Designing a helical minibinder against a DUF1877 protein from Archangiaceae

The site on this DUF1877 domain-containing protein from Archangiaceae posed a problem of mixed chemistry. Methionine, isoleucine and phenylalanine side chains lay among glutamates and exposed backbone, so a binder had to cover greasy surface without stranding the polar groups beside it. All structures and binding effects described here came from prediction, and none from measurement.

Target sequence: MQITTWFIAKEDEAEAIASIVTTEEHAPEEWTFIEFPLIEMELMALSAALRGTESVSGQSTMEEPLVFDEEGLIVARVVDSFIRALAQITTESEPALADAWAEKMDRDHQEPEQLREYLSQLAGFARQAIERRSPVLSLVTF

Starting binder, 79 residues: QSIFQEFLELANNMYYFLERRPLSPEARQELRELILAAIRNMKEFSARRKAGDPDWEEELEERFEEQLRRFREFAEENQ

Co-folded model of the target and the binder:
């Protein structure tokens, strides 16, 4: 399962973030980050659920990549409107949102409790980024 | 959505297919090569755009259509 890592970081830090993977850096002491086993298609489904749209297509959660390499690594800014939508998730909205999210995914089920935990984690991270007036950068290796 | 975002979405769709489908070793390698090709195209054309190449966008759109076609054929052959 691919691990997605989000950082509270500026765009000009994207190259330094990419170097974590290539240099086997231990802990990125400079950055607040979270890791989760959600891939872009699953995040796109969440974006569609947050917006109430029927289609997952066109719901990209990443901007044009800032860094690429030949080994399949990218770093890209997470779309600001997606971050703002995540920040609006509340404990009260999580159950219905988890159900909507599960419906839009292309696979079997995810456990509903696990989806709620992801929603809580992502919402908390998004609120923190907004409070700091910072972009969120995503690191993905294909 | 920019052509780079379309390419990235294609790469992510191919990666989802790679992760979720039981594929032969040969099919897995083929799909991985398609994914890496998508990333290399994005990198090449990002550099050409920054260098002021007037044809970068039209050529990248052609590369996208070809990669999309190859993925669709791959998906049909592998369920």
């Amino acid at each position: 399962m691919q691990i997605t890592t989000w950082f509270i970081a500026k765009e000009d830090e994207a190259e330094a973030i990419a170097s974590i993977v290539t240099t086997e850096e231990h802990a990125p002491e400079e950055w607040t980050f979270i890791e989760f086993p959600l891939i872009e298609m699953e995040l796109m489904a969440l974006s569609a659920a947050l917006r109430g749209t029927e289609s997952v297509s066109g719901q990209s959660t990443m901007e044009e990549p800032l860094v690429f390499d030949e080994e399949g690594l990218i770093v890209a800014r997470v779309v600001d409107s997606f971050i703002r939508a995540l920040a609006q998730i509340t404990t009260e909205s999580e159950p219905a949102l988890a159900d909507a999210w599960a419906e839009k995914m292309d696979r079997d089920h995810q456990e509903p409790e696990q989806l709620r935990e992801y929603l809580s984690q992502l919402a908390g991270f998004a609120r923190q980024a907004i409070e700091r007036r910072s972009p969120v950068l995503s690191l993905v290796t294909f | 959505q920019s052509i780079f975002q379309e390419f990235l979405e294609l790469a992510n769709n191919m990666y989802y297919f790679l992760e979720r489908r039981p594929l032969s070793p040969e099919a897995r390698q083929e799909l991985r090569e398609l994914i890496l090709a998508a990333i290399r195209n994005m990198k090449e054309f990002s550099a050409r755009r920054k260098a002021g190449d007037p044809d970068w966008e039209e050529e990248l759109e052609e590369r996208f259509e070809e990669q999309l076609r190859r993925f669709r054929e791959f998906a049909e052959e592998n369920q």

The binder met the target with its first two helices. Each trial made one or more replacements in the template, meaning the best design up to that point.

With L8->F and E19->W in helix 1, the binder's predicted hold on the target loosened sharply. L8 had rested against target M62, P65, I74 and F142, and the phenylalanine kept all but F142. The tryptophan lay against target Q2, where the glutamate had only grazed M1. Binder Q5 also lost its hydrogen bond to the target M62 backbone. The added bulk may have unseated the helix, but the cost could not be divided between the replacements.

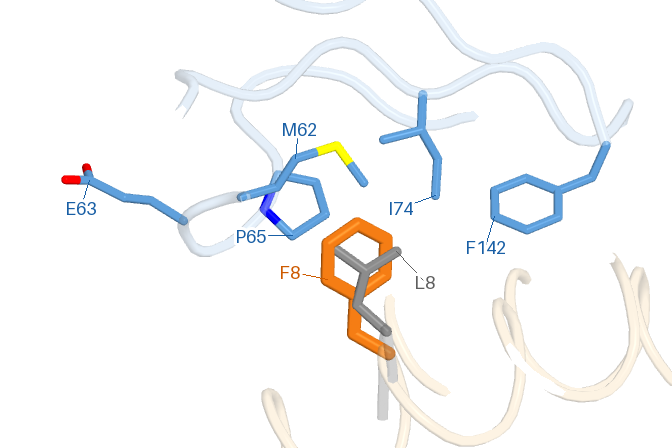
L8->F near target M62, P65, I74 and F142, with the old side chain gray, the new one orange and target residues blue. Each close-up shows one of several predicted models, with close polar atoms joined by dashes; the text follows the consensus of the predictions, so the two can differ.

Per the model, binding moved upward after Y15->Q in helix 1. Like the tyrosine, the glutamine touched target Q2 and F142, but nearby binder E19 now reached target M1 and hydrogen-bonded to the Q2 backbone. A slimmer polar side chain probably let the helix settle closer to the target's chain ends. This design became the template.

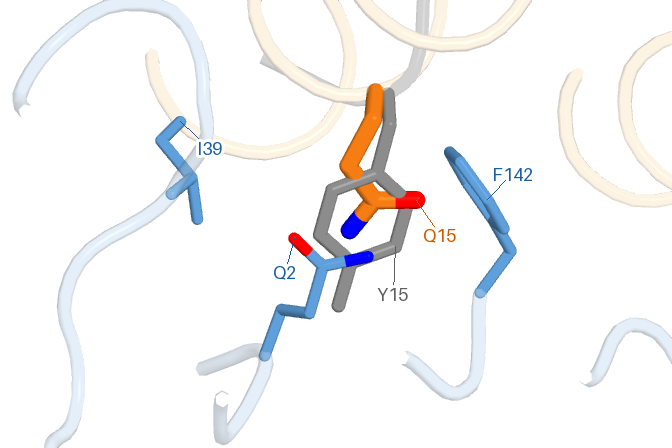
Y15->Q beside target Q2, I39 and F142.

L36->F in helix 2 lowered predicted binding. The leucine had leaned on target E71, whereas the ring lay against G72 and F142. Binder I39 lost touch with target I74, and binder R40 lost its hydrogen bond to the target E70 backbone, suggesting that the ring crowded its neighbors.

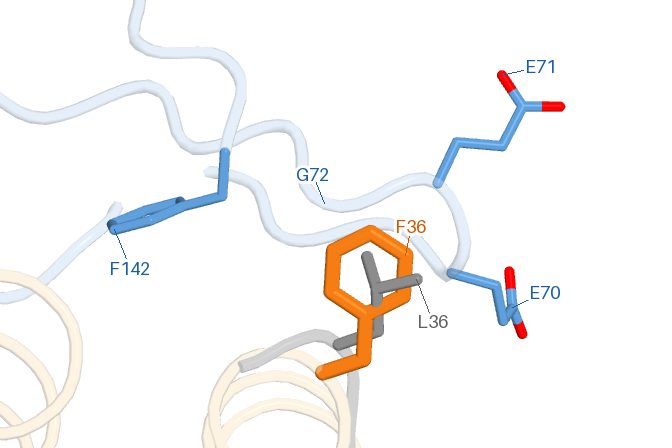
L36->F with target E70, E71, G72 and F142.

Carrying Q15->N in helix 1 and R32->F in helix 2, the design was predicted to bind more weakly than the template. The asparagine hydrogen-bonded to target Q2, and the phenylalanine met target F142, which the arginine had only brushed. However, binder L8 left target P65 and I74, and binder A11 left F142. The local gains apparently came at the expense of nonpolar contact along helix 1.

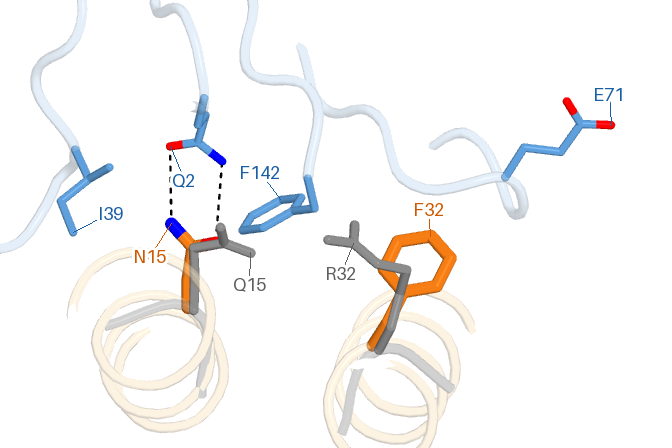
Q15->N and R32->F among target Q2, I39, E71 and F142.

With Q5->N, I39->Y and M42->L, the modelled grip became far looser. In helix 2, binder I39 had fitted against target G72, I74 and F142, and the tyrosine spread toward P65 and F68. L42 gave up the methionine's contact with target F68, and N5 in helix 1 made no lasting contact. The whole binder shifted, perhaps to accommodate the tyrosine, though no replacement was tested separately.

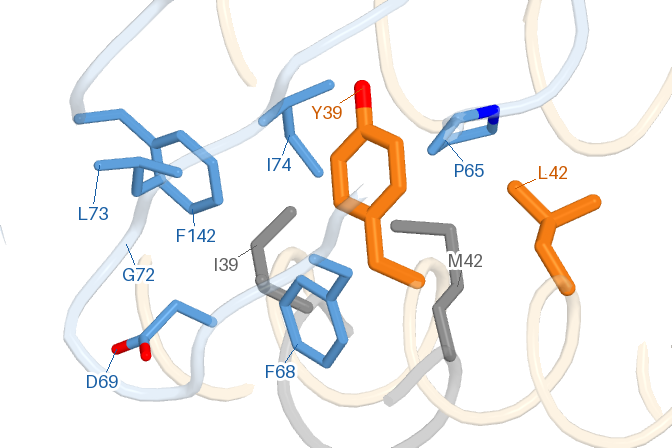
I39->Y and M42->L facing target P65, F68, G72, I74 and F142.

After E19->L and R20->Y in helix 1, computed binding moved downward. The leucine touched target I39 but could not reproduce the glutamate's hydrogen bond to the target Q2 backbone. The tyrosine removed a positive charge from beside target R107 and hydrogen-bonded to E42 and R107, giving up the arginine's bond to the D106 backbone. The lost backbone bonds may have outweighed that relief.

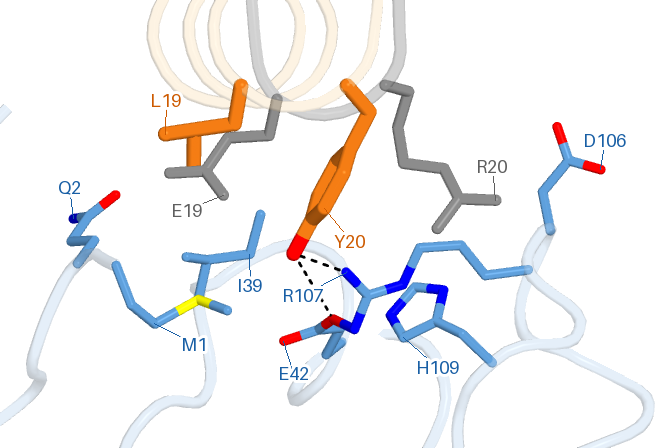
E19->L and R20->Y near target Q2, I39, E42, D106 and R107.

Together, A11->L, N12->A and E19->N in helix 1 raised predicted binding. The leucine offered target F142 more nonpolar surface than the alanine had. A12 stayed on target E40 and exchanged F142 for M41, while N19 lay against target Q2 without adding negative charge to an acidic site. Binder E9 also gained a hydrogen bond to the target G58 backbone. No single replacement could be credited, and all three entered the template.

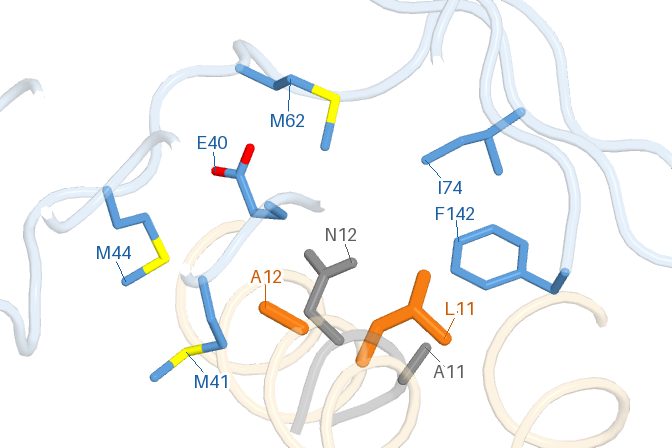
A11->L and N12->A with target E40, M41 and F142.

Bearing L18->Q and R20->Y in helix 1, the design was expected to bind more strongly than the template. L18 had made no lasting contact, but the glutamine lay against target F142 and hydrogen-bonded to its backbone. The tyrosine traded the arginine's salt bridge with target E42 for a hydrogen bond and spread across M1, I39 and H109. Since R20->Y had also been part of a losing pair, its value may have depended on its neighbors, or Q18 may have supplied the gain. Both were carried forward.

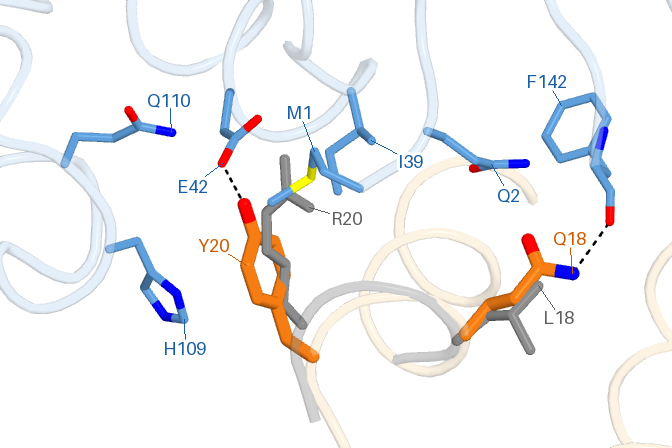
L18->Q and R20->Y among target M1, I39, E42, H109 and F142.

With L8->Y in helix 1 and R49->D in helix 2, the predicted hold slackened. The tyrosine kept the leucine's contacts with target M62 and P65 and added a hydrogen bond to the E63 backbone, but binder Q1 and Q5 left target G58 and S60. The aspartate turned a salt bridge with target E64 into a meeting of like charges. Either change could have been responsible.

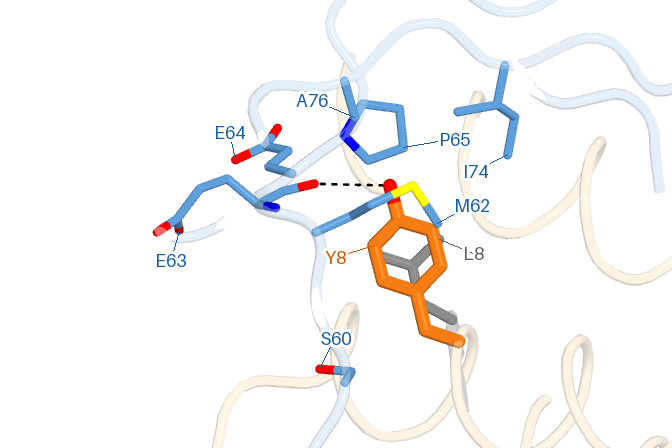
L8->Y beside target S60, M62, E63 and P65.

In the model, binding fell steeply after I39->K in helix 2. The isoleucine had nestled among target F68, G72, I74 and F142. The lysine hydrogen-bonded to the F142 backbone but abandoned F68 and I74, and binder Q15 and N19 lost hydrogen bonds to the target backbone. A charged, flexible side chain was probably a poor filling for this nonpolar patch.

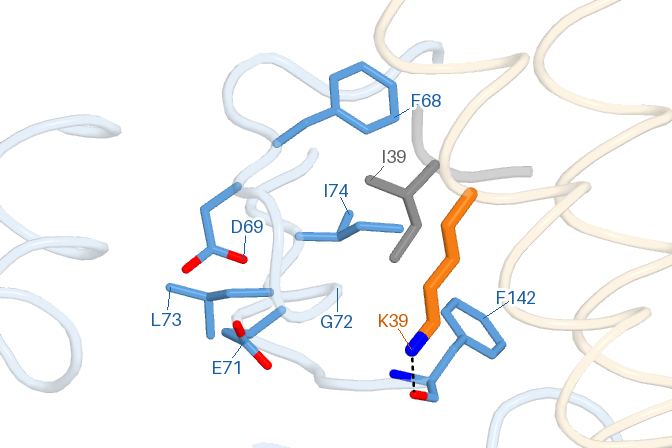
I39->K against target F68, G72, I74 and F142.

K43->L in helix 2 reduced computed binding. The lysine had laid its hydrocarbon stem on target F68 and formed a salt bridge with E70. The leucine touched both but could not pair with the charge, and binder I39 lost target I74. The position seemed to suit a long side chain with a positive tip.

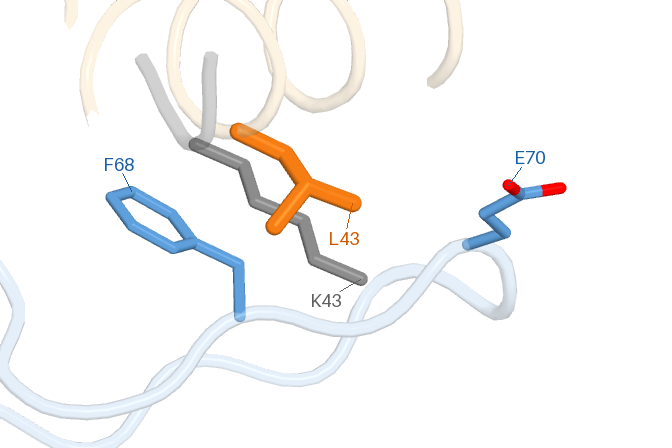
K43->L with target F68 and E70.

Carrying L8->F alone, the design was a weaker predicted binder than the template. The ring added target I74 to the leucine's contacts with M62 and P65. However, binder Q5 again lost its bond to the target M62 backbone, and binder K43 lost its salt bridge with target E70. The larger side chain apparently gained its extra contact by displacing others.

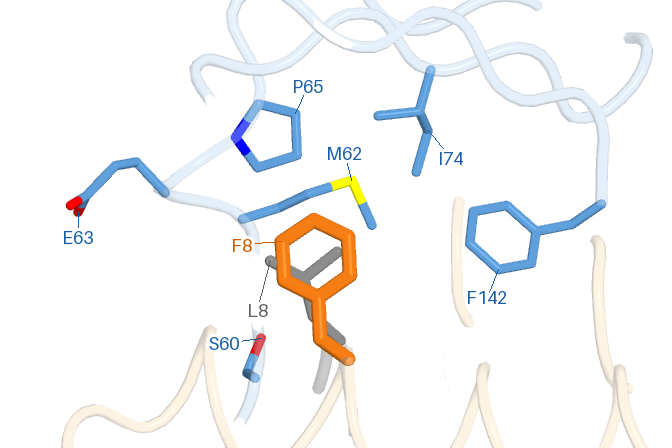
L8->F among target M62, P65, I74 and F142.

With N19->M, M42->I and K43->Y, the expected hold loosened greatly. In helix 1, the methionine stayed against target Q2 and I39 but lost the asparagine's hydrogen bonds to the Q2 side chain and backbone. In helix 2, I42 and Y43 both remained on target F68, and I42 added P65, but the salt bridge with E70 disappeared. Giving up polar pairings on both helices plausibly explained the drop.

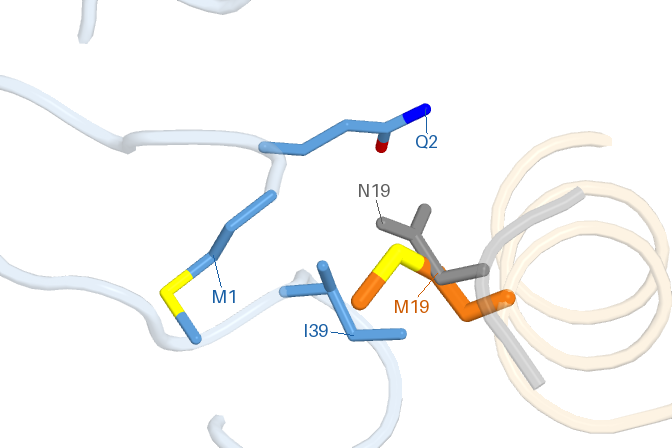
N19->M near target M1, Q2 and I39.

Modelled binding moved neither up nor down to any clear degree after L36->A in helix 2. The alanine lost the leucine's contact with target E71 and only skimmed E70, whose salt bridge passed from binder K43 to binder R40. This position seemed to accept a smaller side chain more readily than a larger one. The template kept its leucine.

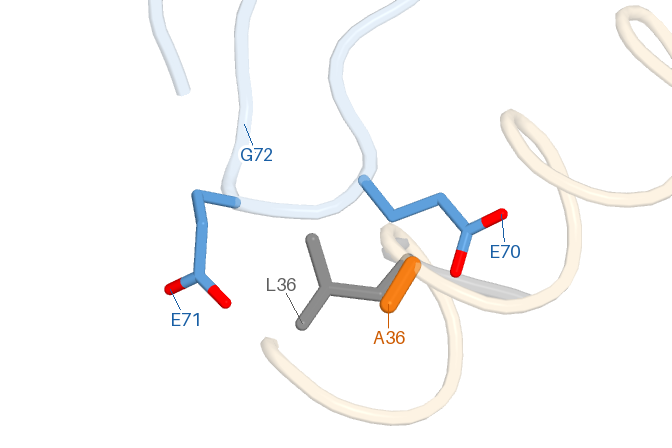
L36->A beside target E70, E71 and G72.

The combination of L8->Q, Q18->E and Y20->F in helix 1 lowered predicted binding. Q8 hydrogen-bonded to the target E63 backbone but left M62. The glutamate, unable to donate a hydrogen bond as the glutamine had, lost target F142. Lacking the hydroxyl, F20 still touched target E42 but no longer bonded to it or reached M1, I39 and H109. Any of these losses could have contributed.

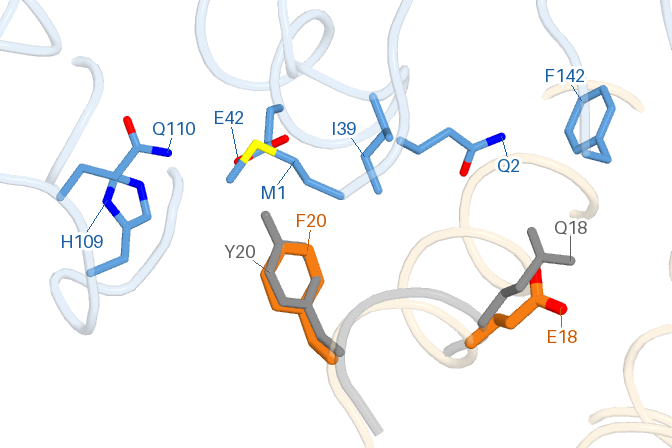
Q18->E and Y20->F with target M1, I39, E42, H109 and F142.

With F4->M in helix 1 and I39->A in helix 2, the design was expected to be a weaker binder than the template. The methionine lay on target E64 as the phenylalanine had. The alanine scarcely reached target F68 and lost G72, I74 and F142, so the uncovered nonpolar patch was the likelier cause.

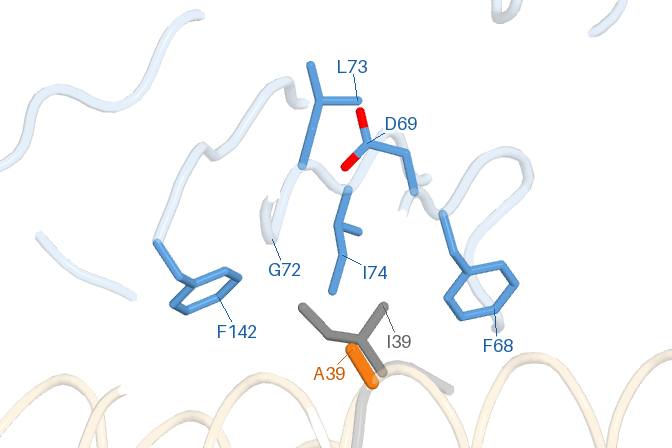
I39->A facing target F68, G72, I74 and F142.

Under F4->M, Q5->N and Q18->K in helix 1, the computed hold loosened. M4 touched target P65 as well as E64, but the shorter N5 lost the glutamine's contact with target S60 and its bond to the M62 backbone. The lysine still bonded to the target F142 backbone without resting against that residue, and binder Q15 and N19 each lost a hydrogen bond to target Q2. The cost seemed to be spread along the helix.

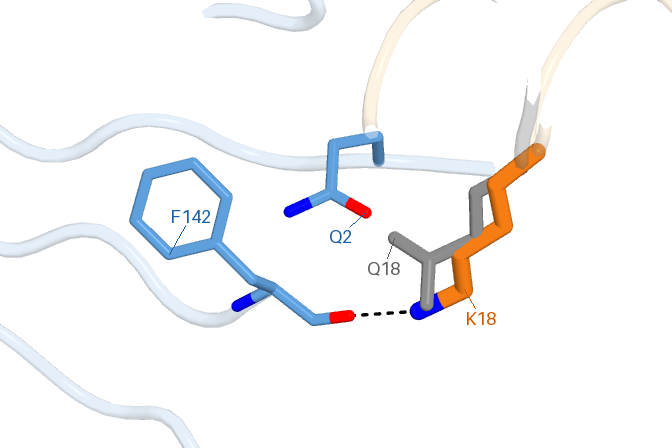
Q18->K near target Q2 and F142.

According to the model, binding declined after I35->V and R49->V in helix 2. V35 kept the isoleucine's contact with target F142, though with a smaller side chain. V49 lost the salt bridge with target E64, and binder K43 lost its own with target E70. As with R49->D, the missing charge pairing was a plausible cause that was not isolated.

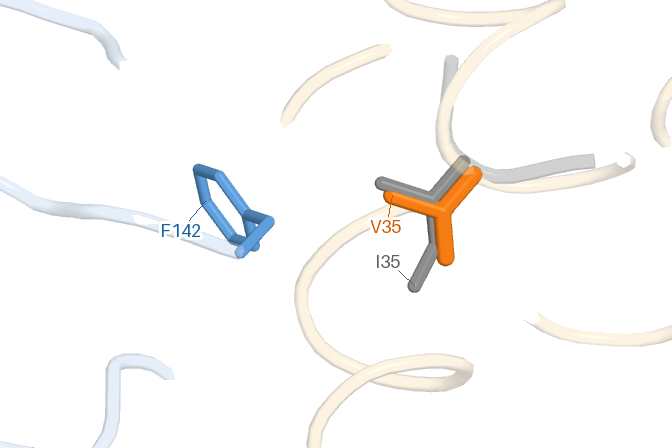
I35->V against target F142.

The best design was therefore the template established in the eighth trial, carrying A11->L, N12->A, Y15->Q, L18->Q, E19->N and R20->Y, all in helix 1. It was predicted to bind far better than the start, with a confidently modelled interface.

Final sequence: QSIFQEFLELLANMQYFQNYRPLSPEARQELRELILAAIRNMKEFSARRKAGDPDWEEELEERFEEQLRRFREFAEENQ

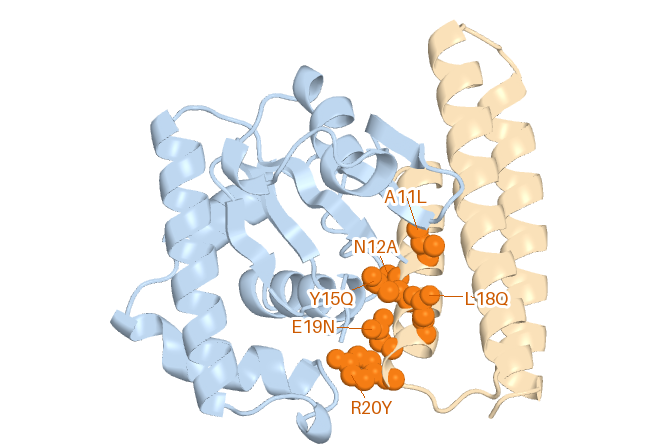
The final complex, with the target pale blue, the binder pale orange and the side chains that differ from the start as orange spheres.

Overall, the predictions favored a nonpolar center built from medium-sized aliphatic side chains. Binder I39 covered target F68, I74 and F142, binder L11 and I35 flanked F142, and binder L8 sat on target M62 and P65, with the small binder A12 facing target E40. Around this center, they favored neutral hydrogen-bonding groups: binder Q15, Q18 and N19 toward target Q2 and the backbone of E40 and F142, binder Y20 toward target E42, and binder Q5 toward the target M62 backbone. Positive side chains at binder 43 and 49 matched target E70 and E64.

The clearest things to avoid, each tested alone, were lysine at binder 39, phenylalanine at 8 or 36, leucine at 43 and a return to tyrosine at 15. Designs with large nonpolar residues at 19, tyrosine or alanine at 39, or no positive charge at 49 also had weaker predicted binding, although that evidence came only from combined replacements.